# Shaping a minibinder against a copper amine oxidase N-terminal domain-containing protein

A phenylalanine stands out on one of the target's strands, offering its aromatic ring as part of a nonpolar patch bordered by charged and polar side chains. The target is a copper amine oxidase N-terminal domain-containing protein from Bacillales, and the sequence here may be one domain of it.

Target sequence: MWLILSLALFFSPAVATTAEQVEIFDSDQQKVVATFDNTDALQAEAQQLLKSVSGRVLELNPSLDHVLIVKIPLTPPKKLVVPSAGIHFDIAEMFVIMPKQGSRPPWLILHTKQYETVVVEFSGSVKKLREQVHLP

Starting binder sequence: DRNRRWLFTLIYIKEDITGNPKEEIKKYLKKMKEKGEKDIEKLAKAVIEFLQKKGRKNKRKLFESREEILSQ

Structure prediction before any mutation:
Amino acid sequence: MWLILSLALFFSPAVATTAEQVEIFDSDQQKVVATFDNTDALQAEAQQLLKSVSGRVLELNPSLDHVLIVKIPLTPPKKLVVPSAGIHFDIAEMFVIMPKQGSRPPWLILHTKQYETVVVEFSGSVKKLREQVHLP
Amino acid sequence: DRNRRWLFTLIYIKEDITGNPKEEIKKYLKKMKEKGEKDIEKLAKAVIEFLQKKGRKNKRKLFESREEILSQ
């Protein structure tokens, strides 16, 4: 009886699932349009994108209009070191910014464990990420 | 409330990036009011005032209290 009650408490972690989910935000609709469990596959893909970070975004105010944003919490947080750009942070959360139109390639907004904002370019492909979250 | 957490996050990001956030956030809020988000100005004010008053070291505390701010 006592062990069964303990098991039921562990089986229903709705709040933890919500906090750790991958989400897609559409800036035109101003809403979340999809959510996914933050699987090991999505974690691995996020880490590959981080490894491909090449430098800081140079635009002064990069646009968030007409984008899809994929939020990927990093569990555990991952260290990002790019000495040429003066980057040395522990990254807790990644936002993949995907323009819907135009020639601007995808880019990243990163939050550190202290919720500092780091805005970066990367050279990796988002093709595998798009497949995993069902984007064309 | 997922959408409101995203609005909190986007306001935070724009404040943290721009360095002169009032005009950029004002433009963003005008656009959001046209889309029917009636409490967005209160949320933006709370985020901006917190960041300006408490400084960079308190960003984690702002995020830790995010749910409390959103519930008002």

The binder has 72 residues and four helices. Helix 1 supplies most of the starting interface, laying its Trp6 and Leu10 against that phenylalanine, target Phe25. All structures and binding outcomes described here are computed rather than measured. Each variant is built on the best design so far, called the parent, and compared with it.

## 1. p.Ile13Tyr

Predicted binding after p.Ile13Tyr is about the same. In helix 1, binder Ile13 rests against target Ile109 and His111. Tyrosine keeps these partners, reaches target Phe95 and Thr117, and hydrogen-bonds to His111.

Elsewhere, binder Leu7 and Leu10 gain packing, but binder Thr9 leaves target Phe95 and binder Arg2 loses target Gln21 and Thr35. The gains and losses may simply cancel. The parent keeps isoleucine.

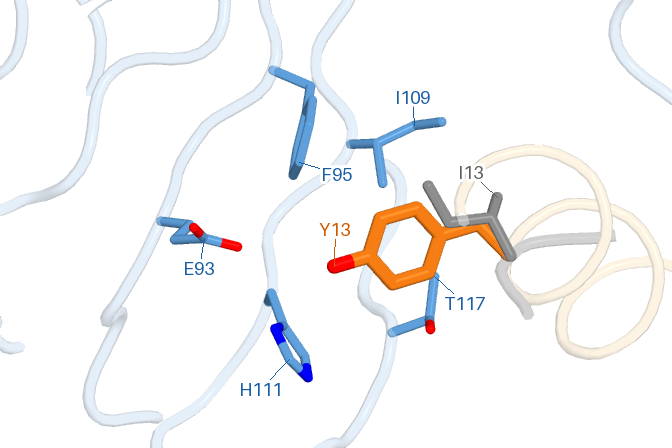
The p.Ile13Tyr replacement, with the old side chain in gray, the new one in orange, and target Glu93, Phe95, Ile109, His111 and Thr117 in blue. The close-ups each come from a single predicted structure, whose polar contacts are dashed; the text goes by what most predictions agree on, which may be fewer bonds.

## 2. p.Asp16Glu

According to the prediction, p.Asp16Glu makes the binder worse at holding the target. Binder Asp16, in helix 1, hydrogen-bonds to both the backbone and the side chain of target Thr117. The variant cannot be placed reliably, so its contacts are unknown. Glutamate keeps the charge but adds a methylene, which suggests that reach matters here. Aspartate stays.

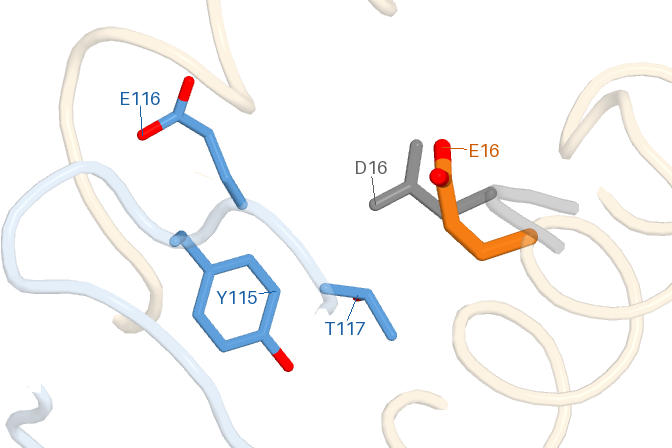
The p.Asp16Glu replacement beside target Tyr115, Glu116 and Thr117.

## 3. p.Ile17Leu

Against the parent, p.Ile17Leu is predicted to bind more strongly. Binder Ile17, in helix 1, touches target Val119, and leucine extends that contact to Thr117. Moving the side-chain branch away from the backbone may suit both this surface and the helix.

Binder Leu7 also gains target Phe25, and binder Arg5 forms a salt bridge with target Glu23, though it approaches the like charge of target Lys71. Binder Phe63 loses target Tyr115. This variant becomes the parent.

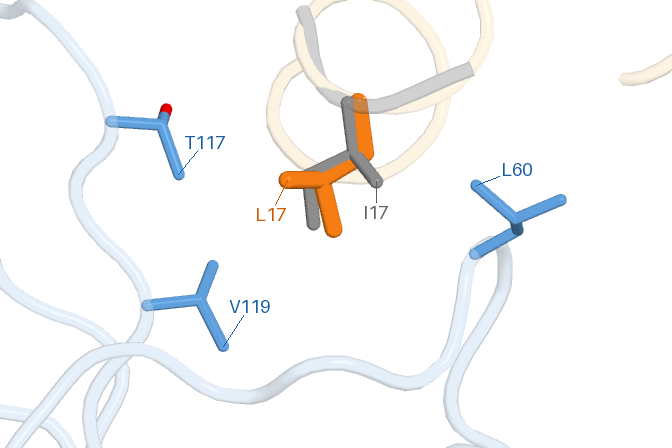
The p.Ile17Leu replacement with target Leu60, Thr117 and Val119.

## 4. p.Ile11Val

Binding after p.Ile11Val is predicted to be far weaker. Binder Ile11 sits in helix 1 without a lasting target contact, and the variant has no dependable bound arrangement, so contacts do not explain the loss. One possibility is that the smaller valine loosens the binder's own packing. Isoleucine is retained.

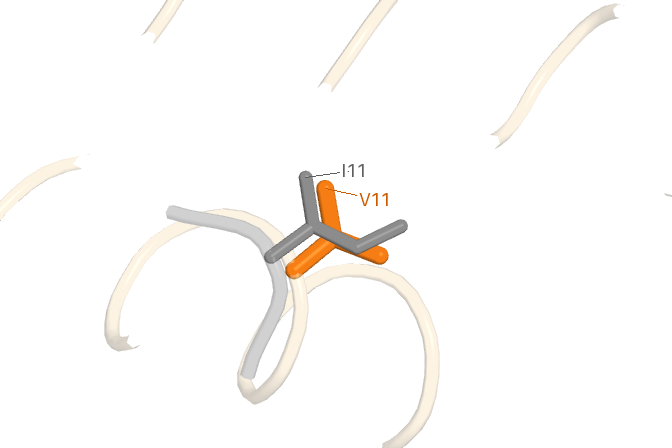
The p.Ile11Val replacement, with no target residue near enough to draw.

## 5. p.Tyr12Asn + p.Glu15Ile + p.Lys57Ile

According to the prediction, p.Tyr12Asn + p.Glu15Ile + p.Lys57Ile makes the binder better at holding the target. Binder Tyr12, in helix 1, lies against target His111 and Tyr115 and hydrogen-bonds to the latter's backbone. Asparagine keeps only the packing against Tyr115. Binder positions 15, in helix 1, and 57, in a loop, have no regular target partner before or after.

Binder Arg56 now bonds to the backbone of target Tyr115, perhaps compensating. However, binder Asp16 loses its bond to the backbone of target Thr117, and binder Leu17 leaves target Thr117 and Val119. The contacts do not readily explain the gain, and no single replacement can take the credit. All three are carried forward.

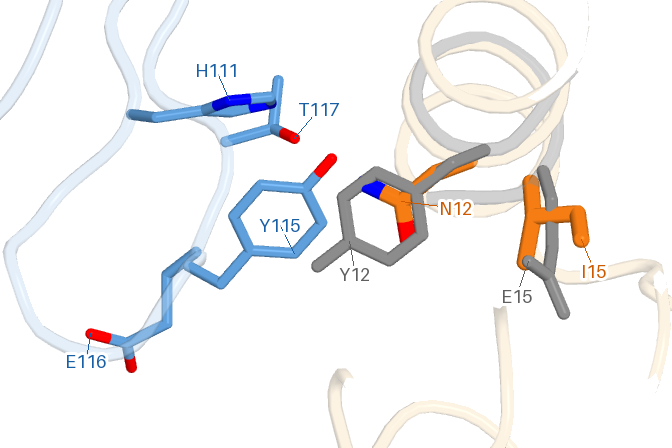
The p.Tyr12Asn and p.Glu15Ile replacements with target His111, Tyr115, Glu116 and Thr117.

## 6. p.Arg5Tyr + p.Leu10Ala + p.Thr18Ser + p.Arg56Asn

Compared with the parent, p.Arg5Tyr + p.Leu10Ala + p.Thr18Ser + p.Arg56Asn gives far weaker predicted binding. In the parent, binder Arg5 pairs with target Glu23, Leu10 covers target Phe25, Thr18 grazes target Asn61, and Arg56 bonds to the backbone of target Tyr115. The variant's placement is uncertain. Removing charge and nonpolar bulk together plausibly weakens several parts of the interface, and the set is dropped.

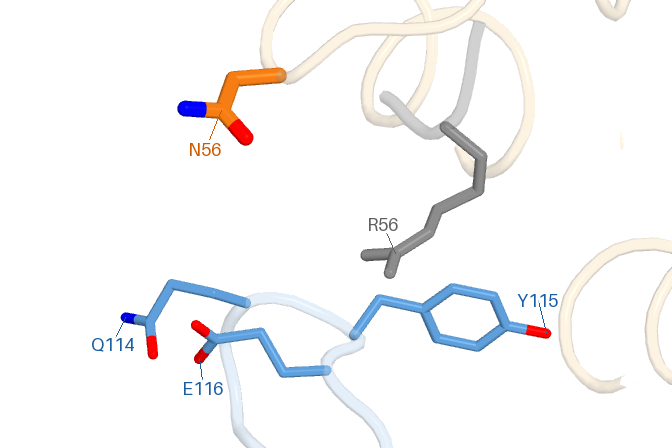
The p.Arg56Asn replacement, with the variant overlaid on the parent's pose, near target Gln114, Tyr115 and Glu116.

## 7. p.Lys26Glu

Computed binding after p.Lys26Glu is essentially unchanged. Binder position 26, in helix 2, makes no sustained target contact with either side chain, which probably explains why it tolerates a charge reversal. The parent stays as it is.

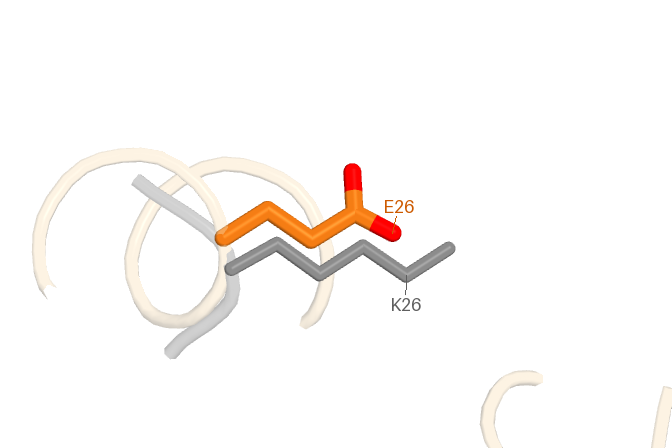
The p.Lys26Glu replacement, with no target residue within drawing distance.

## 8. p.Leu10Phe + p.Asn12Ser + p.Leu17Lys + p.Lys54Arg

The prediction is that p.Leu10Phe + p.Asn12Ser + p.Leu17Lys + p.Lys54Arg makes the binder far worse at holding the target. At binder position 10, phenylalanine keeps target Phe25 and adds Leu64 and Ile69. Binder Lys17 meets target Pro62, as the parent's leucine does. Binder positions 12 and 54, the latter in helix 3, both lose target Tyr115.

Binder Arg5 also loses its salt bridge, Arg56 its backbone hydrogen bond, and Ile13 its contact with target His111. These losses seem to outweigh new bonds to target Gln30 and Thr117. None of the replacements is kept.

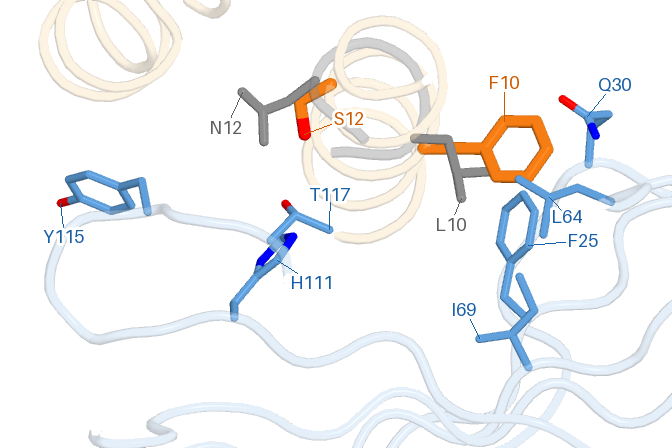
The p.Leu10Phe and p.Asn12Ser replacements among target residues including Phe25, Leu64, Ile69, His111 and Tyr115.

## 9. p.Asn3Tyr

Relative to the parent, p.Asn3Tyr is far weaker in modelled binding. Near the start of helix 1, binder Asn3 leans on target Lys31 and hydrogen-bonds to the backbone of target Val32. Tyrosine gives up both and only brushes target Gln30. A short amide can approach a strand's backbone closely, and the bulky ring probably cannot reproduce that geometry. Asparagine stays.

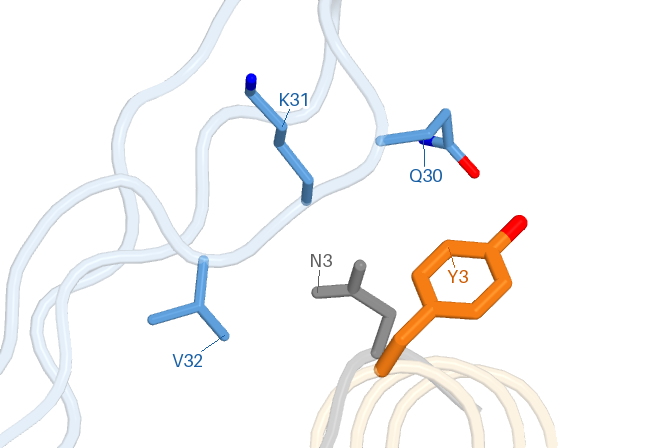
The p.Asn3Tyr replacement beside target Gln30, Lys31 and Val32.

## 10. p.Phe8Ala + p.Ile40Glu + p.Arg56Glu

Binding after p.Phe8Ala + p.Ile40Glu + p.Arg56Glu is expected to be far weaker. Binder Phe8, in helix 1, and Ile40, in helix 3, have no consistent target partners, whereas Arg56 bonds to the backbone of target Tyr115. No trustworthy complex emerges for the variant. Glutamate cannot donate hydrogen bonds as arginine does, and losing large nonpolar residues may also unsettle the fold. The parent is retained.

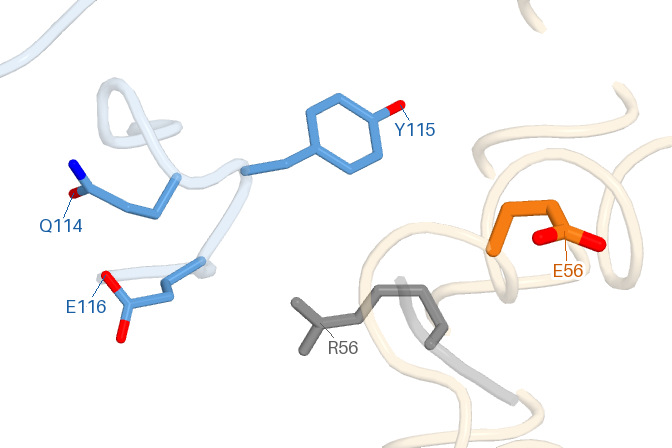
The p.Arg56Glu replacement, with the variant superimposed on the parent's pose, beside target Gln114, Tyr115 and Glu116.

## 11. p.Trp6Gln

According to the prediction, p.Trp6Gln leaves the binder far worse at holding the target. Binder Trp6, in helix 1, nestles among target Glu23, Phe25, Val32, Ile69, Lys71 and Phe95, and hydrogen-bonds to Glu23. Glutamine retains only the packing against Phe25 and Val32.

Binder Leu10 and Ile13 pick up target Ile69 and Phe95 respectively, while binder Arg56 loses its backbone bond. The site appears to need what tryptophan combines: a broad nonpolar face and a hydrogen-bond donor at its edge. Tryptophan stays.

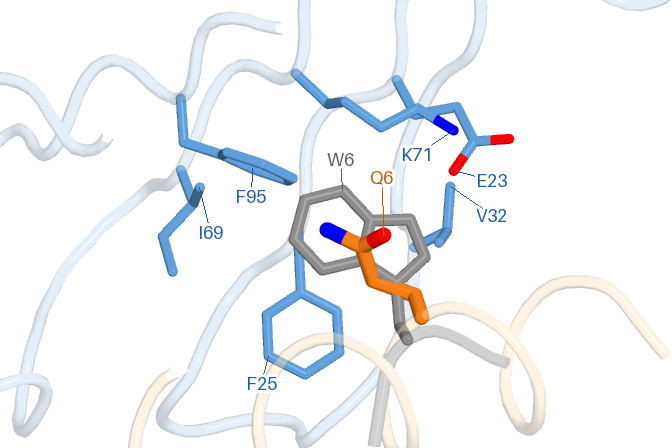
The p.Trp6Gln replacement among target Glu23, Phe25, Val32, Ile69, Lys71 and Phe95.

## 12. p.Asn3Met + p.Arg5Pro + p.Thr9Glu + p.Phe50Tyr

Set against the parent, p.Asn3Met + p.Arg5Pro + p.Thr9Glu + p.Phe50Tyr is predicted to bind far more weakly. The parent's Asn3 bonds to the backbone of target Val32, Arg5 pairs with target Glu23, and Thr9 meets target Phe95. Its Phe50, in helix 3, just skims target Tyr115.

The new contacts cannot be assigned with confidence. Proline may distort helix 1, methionine lacks the bonding amide, and glutamate brings charge toward an aromatic surface. Any of these could contribute, and the set is discarded.

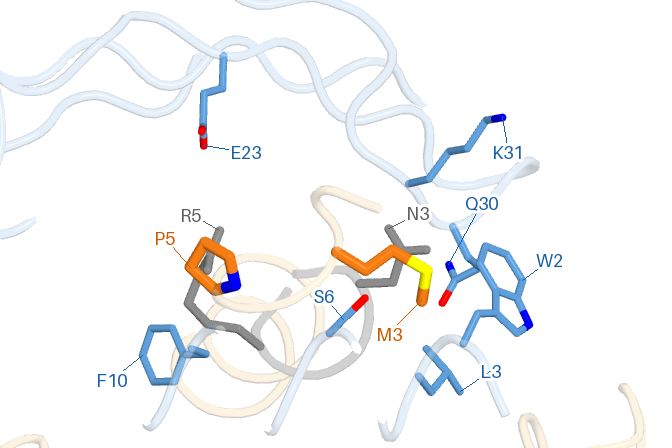
The p.Asn3Met and p.Arg5Pro replacements with target residues including Trp2, Phe10, Glu23, Gln30 and Lys31.

## 13. p.Leu7Ser + p.Leu10Phe + p.Lys54Gln

Modelled binding after p.Leu7Ser + p.Leu10Phe + p.Lys54Gln is far weaker. Binder Leu7, in helix 1, lies against target Phe25, whereas serine makes only glancing contact with target Gln30. Binder Phe10 again spans target Phe25, Leu64 and Ile69. Binder Gln54 keeps the contact with target Tyr115, but binder Asn12 loses it.

Losing nonpolar cover at position 7 is a plausible cost. Phenylalanine at position 10 is also suspect, since both variants carrying it fare badly, though neither isolates it. The parent is unchanged.

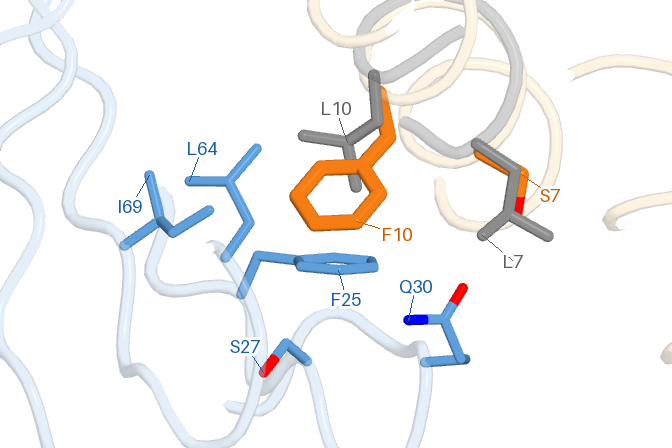
The p.Leu10Phe and p.Leu7Ser replacements with target Phe25, Ser27, Gln30, Leu64 and Ile69.

## 14. p.Asn12Pro + p.Lys54Glu + p.Arg56Glu + p.Asn58Leu

In the prediction, p.Asn12Pro + p.Lys54Glu + p.Arg56Glu + p.Asn58Leu makes the binder far worse at holding the target. The parent's Asn12, Lys54 and Arg56 all engage target Tyr115, while its loop residue Asn58 has no lasting target contact. The variant finds no convincing position on the target. Proline could disrupt helix 1, and the new negative charges might repel target Glu116. Nothing is carried forward.

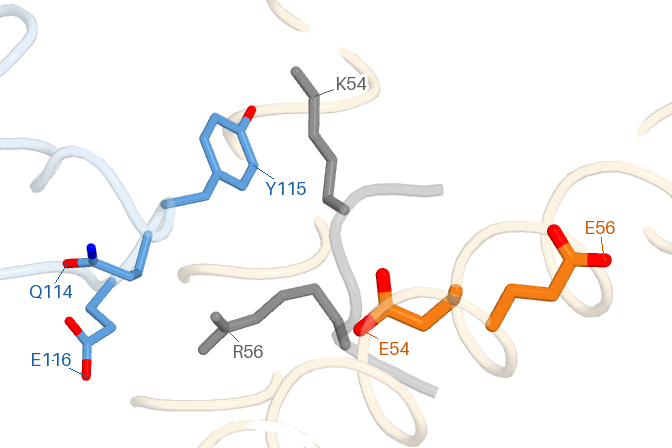
The p.Arg56Glu and p.Lys54Glu replacements, with the variant laid over the parent's pose, near target Gln114, Tyr115 and Glu116.

## 15. p.Lys26Glu + p.Lys31Glu + p.Ala44Leu + p.Phe63Leu

Versus the parent, p.Lys26Glu + p.Lys31Glu + p.Ala44Leu + p.Phe63Leu gives stronger predicted binding. In helix 2, the parent's Lys31 has no regular target partner, but glutamate there hydrogen-bonds to target Gln30, as binder Lys35 now does too. Binder positions 26, 44 and 63, in helices 2, 3 and 4, remain without sustained target contacts.

Binder Leu10 gains target Ile69, and binder Arg56 moves its backbone bond from target Tyr115 to Gln114. Binder Arg2 and Asn12 lose target Thr35 and Tyr115 respectively. The bonds from helix 2 may help, as might altered internal packing, but only p.Lys26Glu has been tried alone, with little effect. All four replacements enter the parent.

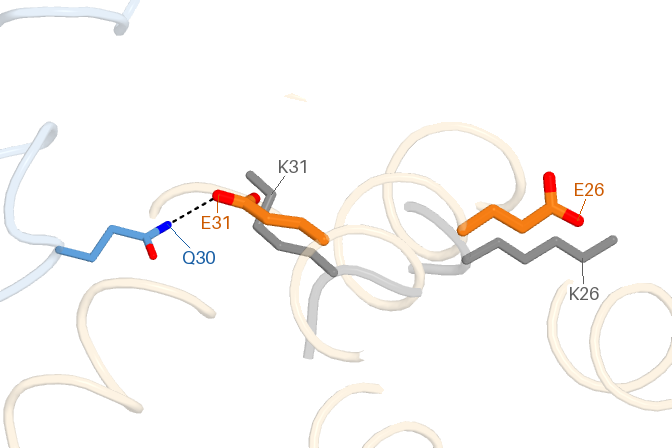
The p.Lys31Glu and p.Lys26Glu replacements with target Gln30.

## 16. p.Lys14Gln + p.Val47Ala + p.Gln52Lys

Binding after p.Lys14Gln + p.Val47Ala + p.Gln52Lys is computed to be far weaker. Binder Lys14, in helix 1, hydrogen-bonds to target Asn61 and lies along target Leu64. Glutamine loses the bond and scarcely reaches Leu64. In helix 3, binder position 47 stays out of the interface, while Lys52 gains a salt bridge with target Asp65.

The binder shifts, gaining contacts through its Arg2 and Leu17 but losing some with target Gln30 and Ile69. The new salt bridge apparently cannot compensate, and the parent stands.

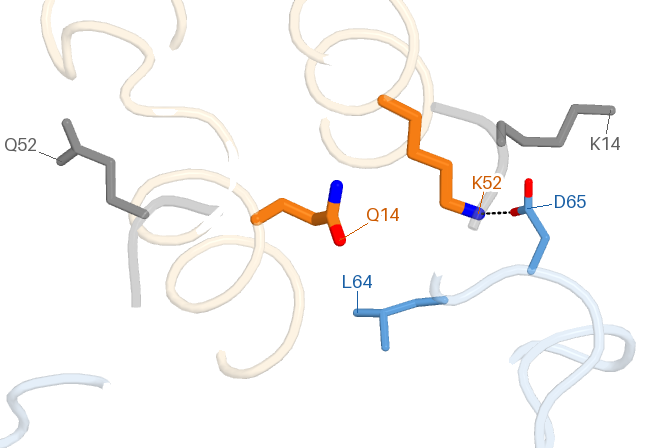
The p.Lys14Gln and p.Gln52Lys replacements, with the parent overlaid on the new pose, beside target Leu64 and Asp65.

## 17. p.Lys14Leu + p.Ile25Val + p.Ile40Pro + p.Val47Ala

According to the prediction, p.Lys14Leu + p.Ile25Val + p.Ile40Pro + p.Val47Ala makes the binder far worse at holding the target. Binder Leu14 still meets target Leu64, but its side chain cannot bond to target Asn61. Binder positions 25, in helix 2, and 47 remain outside the interface, while Pro40 newly touches target Phe10.

The binder moves again. Its Arg2 and Ile13 gain contacts, but its Leu10, Lys35 and Lys54 lose target Ile69, Gln30 and Tyr115 respectively. The missing bond, smaller nonpolar side chains and a proline in helix 3 are all possible causes. The set is dropped.

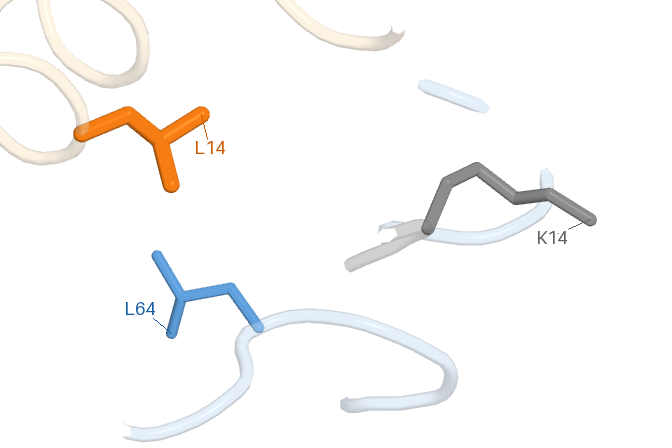
The p.Lys14Leu replacement, with the parent superimposed on the new pose, next to target Leu64.

## 18. p.Phe8Ala + p.Ile11Val + p.Gln52Lys

Compared with the parent, p.Phe8Ala + p.Ile11Val + p.Gln52Lys is expected to bind far more weakly. None of these binder positions steadily contacts the target before or after. Even so, binder Leu10 loses target Ile69 and binder Arg56 loses target Gln114 and Tyr115, while binder Arg2 regains target Thr35. The effect seems indirect, perhaps through poorer support for helix 1, and it agrees with the result for p.Ile11Val alone. The parent is kept.

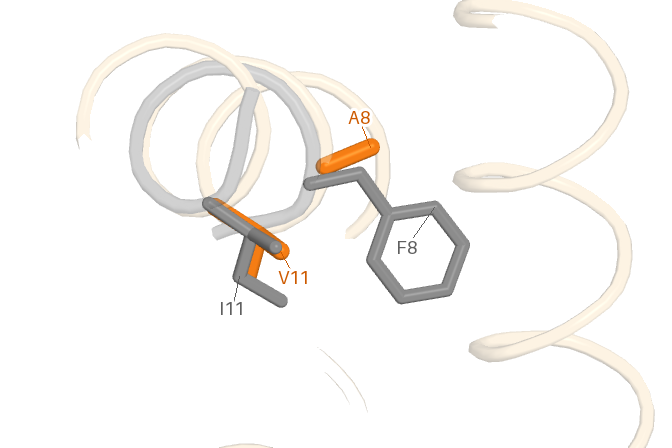
The p.Phe8Ala and p.Ile11Val replacements, with no target residue close enough to show.

## The final design and what the target wants

The best design is variant 15, which is predicted to bind far better than the start. It carries p.Tyr12Asn + p.Glu15Ile + p.Ile17Leu + p.Lys26Glu + p.Lys31Glu + p.Ala44Leu + p.Lys57Ile + p.Phe63Leu, and its interface is modelled with confidence.

Final binder sequence: DRNRRWLFTLINIKIDLTGNPKEEIEKYLKEMKEKGEKDIEKLLKAVIEFLQKKGRINKRKLLESREEILSQ

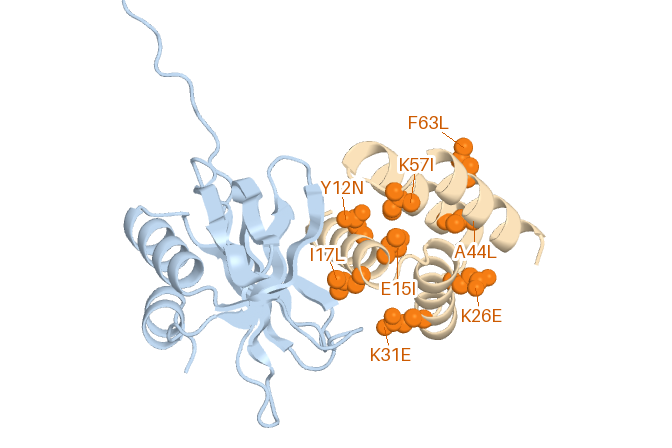
The whole final complex, with the target in pale blue, the binder in pale orange and side chains that differ from the start as orange spheres.

The predictions favor a binder that lays helix 1 across the target's nonpolar strands. Tryptophan at binder position 6 covers the patch around target Phe25 and Phe95 while bonding to target Glu23. Leucines at binder positions 7 and 10 accompany it. Position 13 accepts isoleucine or tyrosine against target Ile109 and His111, and leucine is preferred to isoleucine at position 17, although its contacts do not persist.

Around that center, the predictions favor polar side chains of suitable reach. Single replacements support short ones at binder Asn3, for the backbone of target Val32, and binder Asp16, for target Thr117. The final model and the combined replacements suggest, less firmly, binder Arg2 and Arg5 for target Glu23, binder Lys14 for target Asn61, binder Glu31 and Lys35 for target Gln30, and binder Lys54 and Arg56 around target Tyr115.

The predictions disfavor a bulky ring at binder position 3, a smaller polar residue at 6, a longer acid at 16, and trimming Ile11 even though it lies outside the interface. On the evidence of combined replacements only, they also argue against prolines within helices, phenylalanine at binder position 10, negative charge at 56, and shrinking binder Phe8 or Val47, which may help hold the binding surface in shape.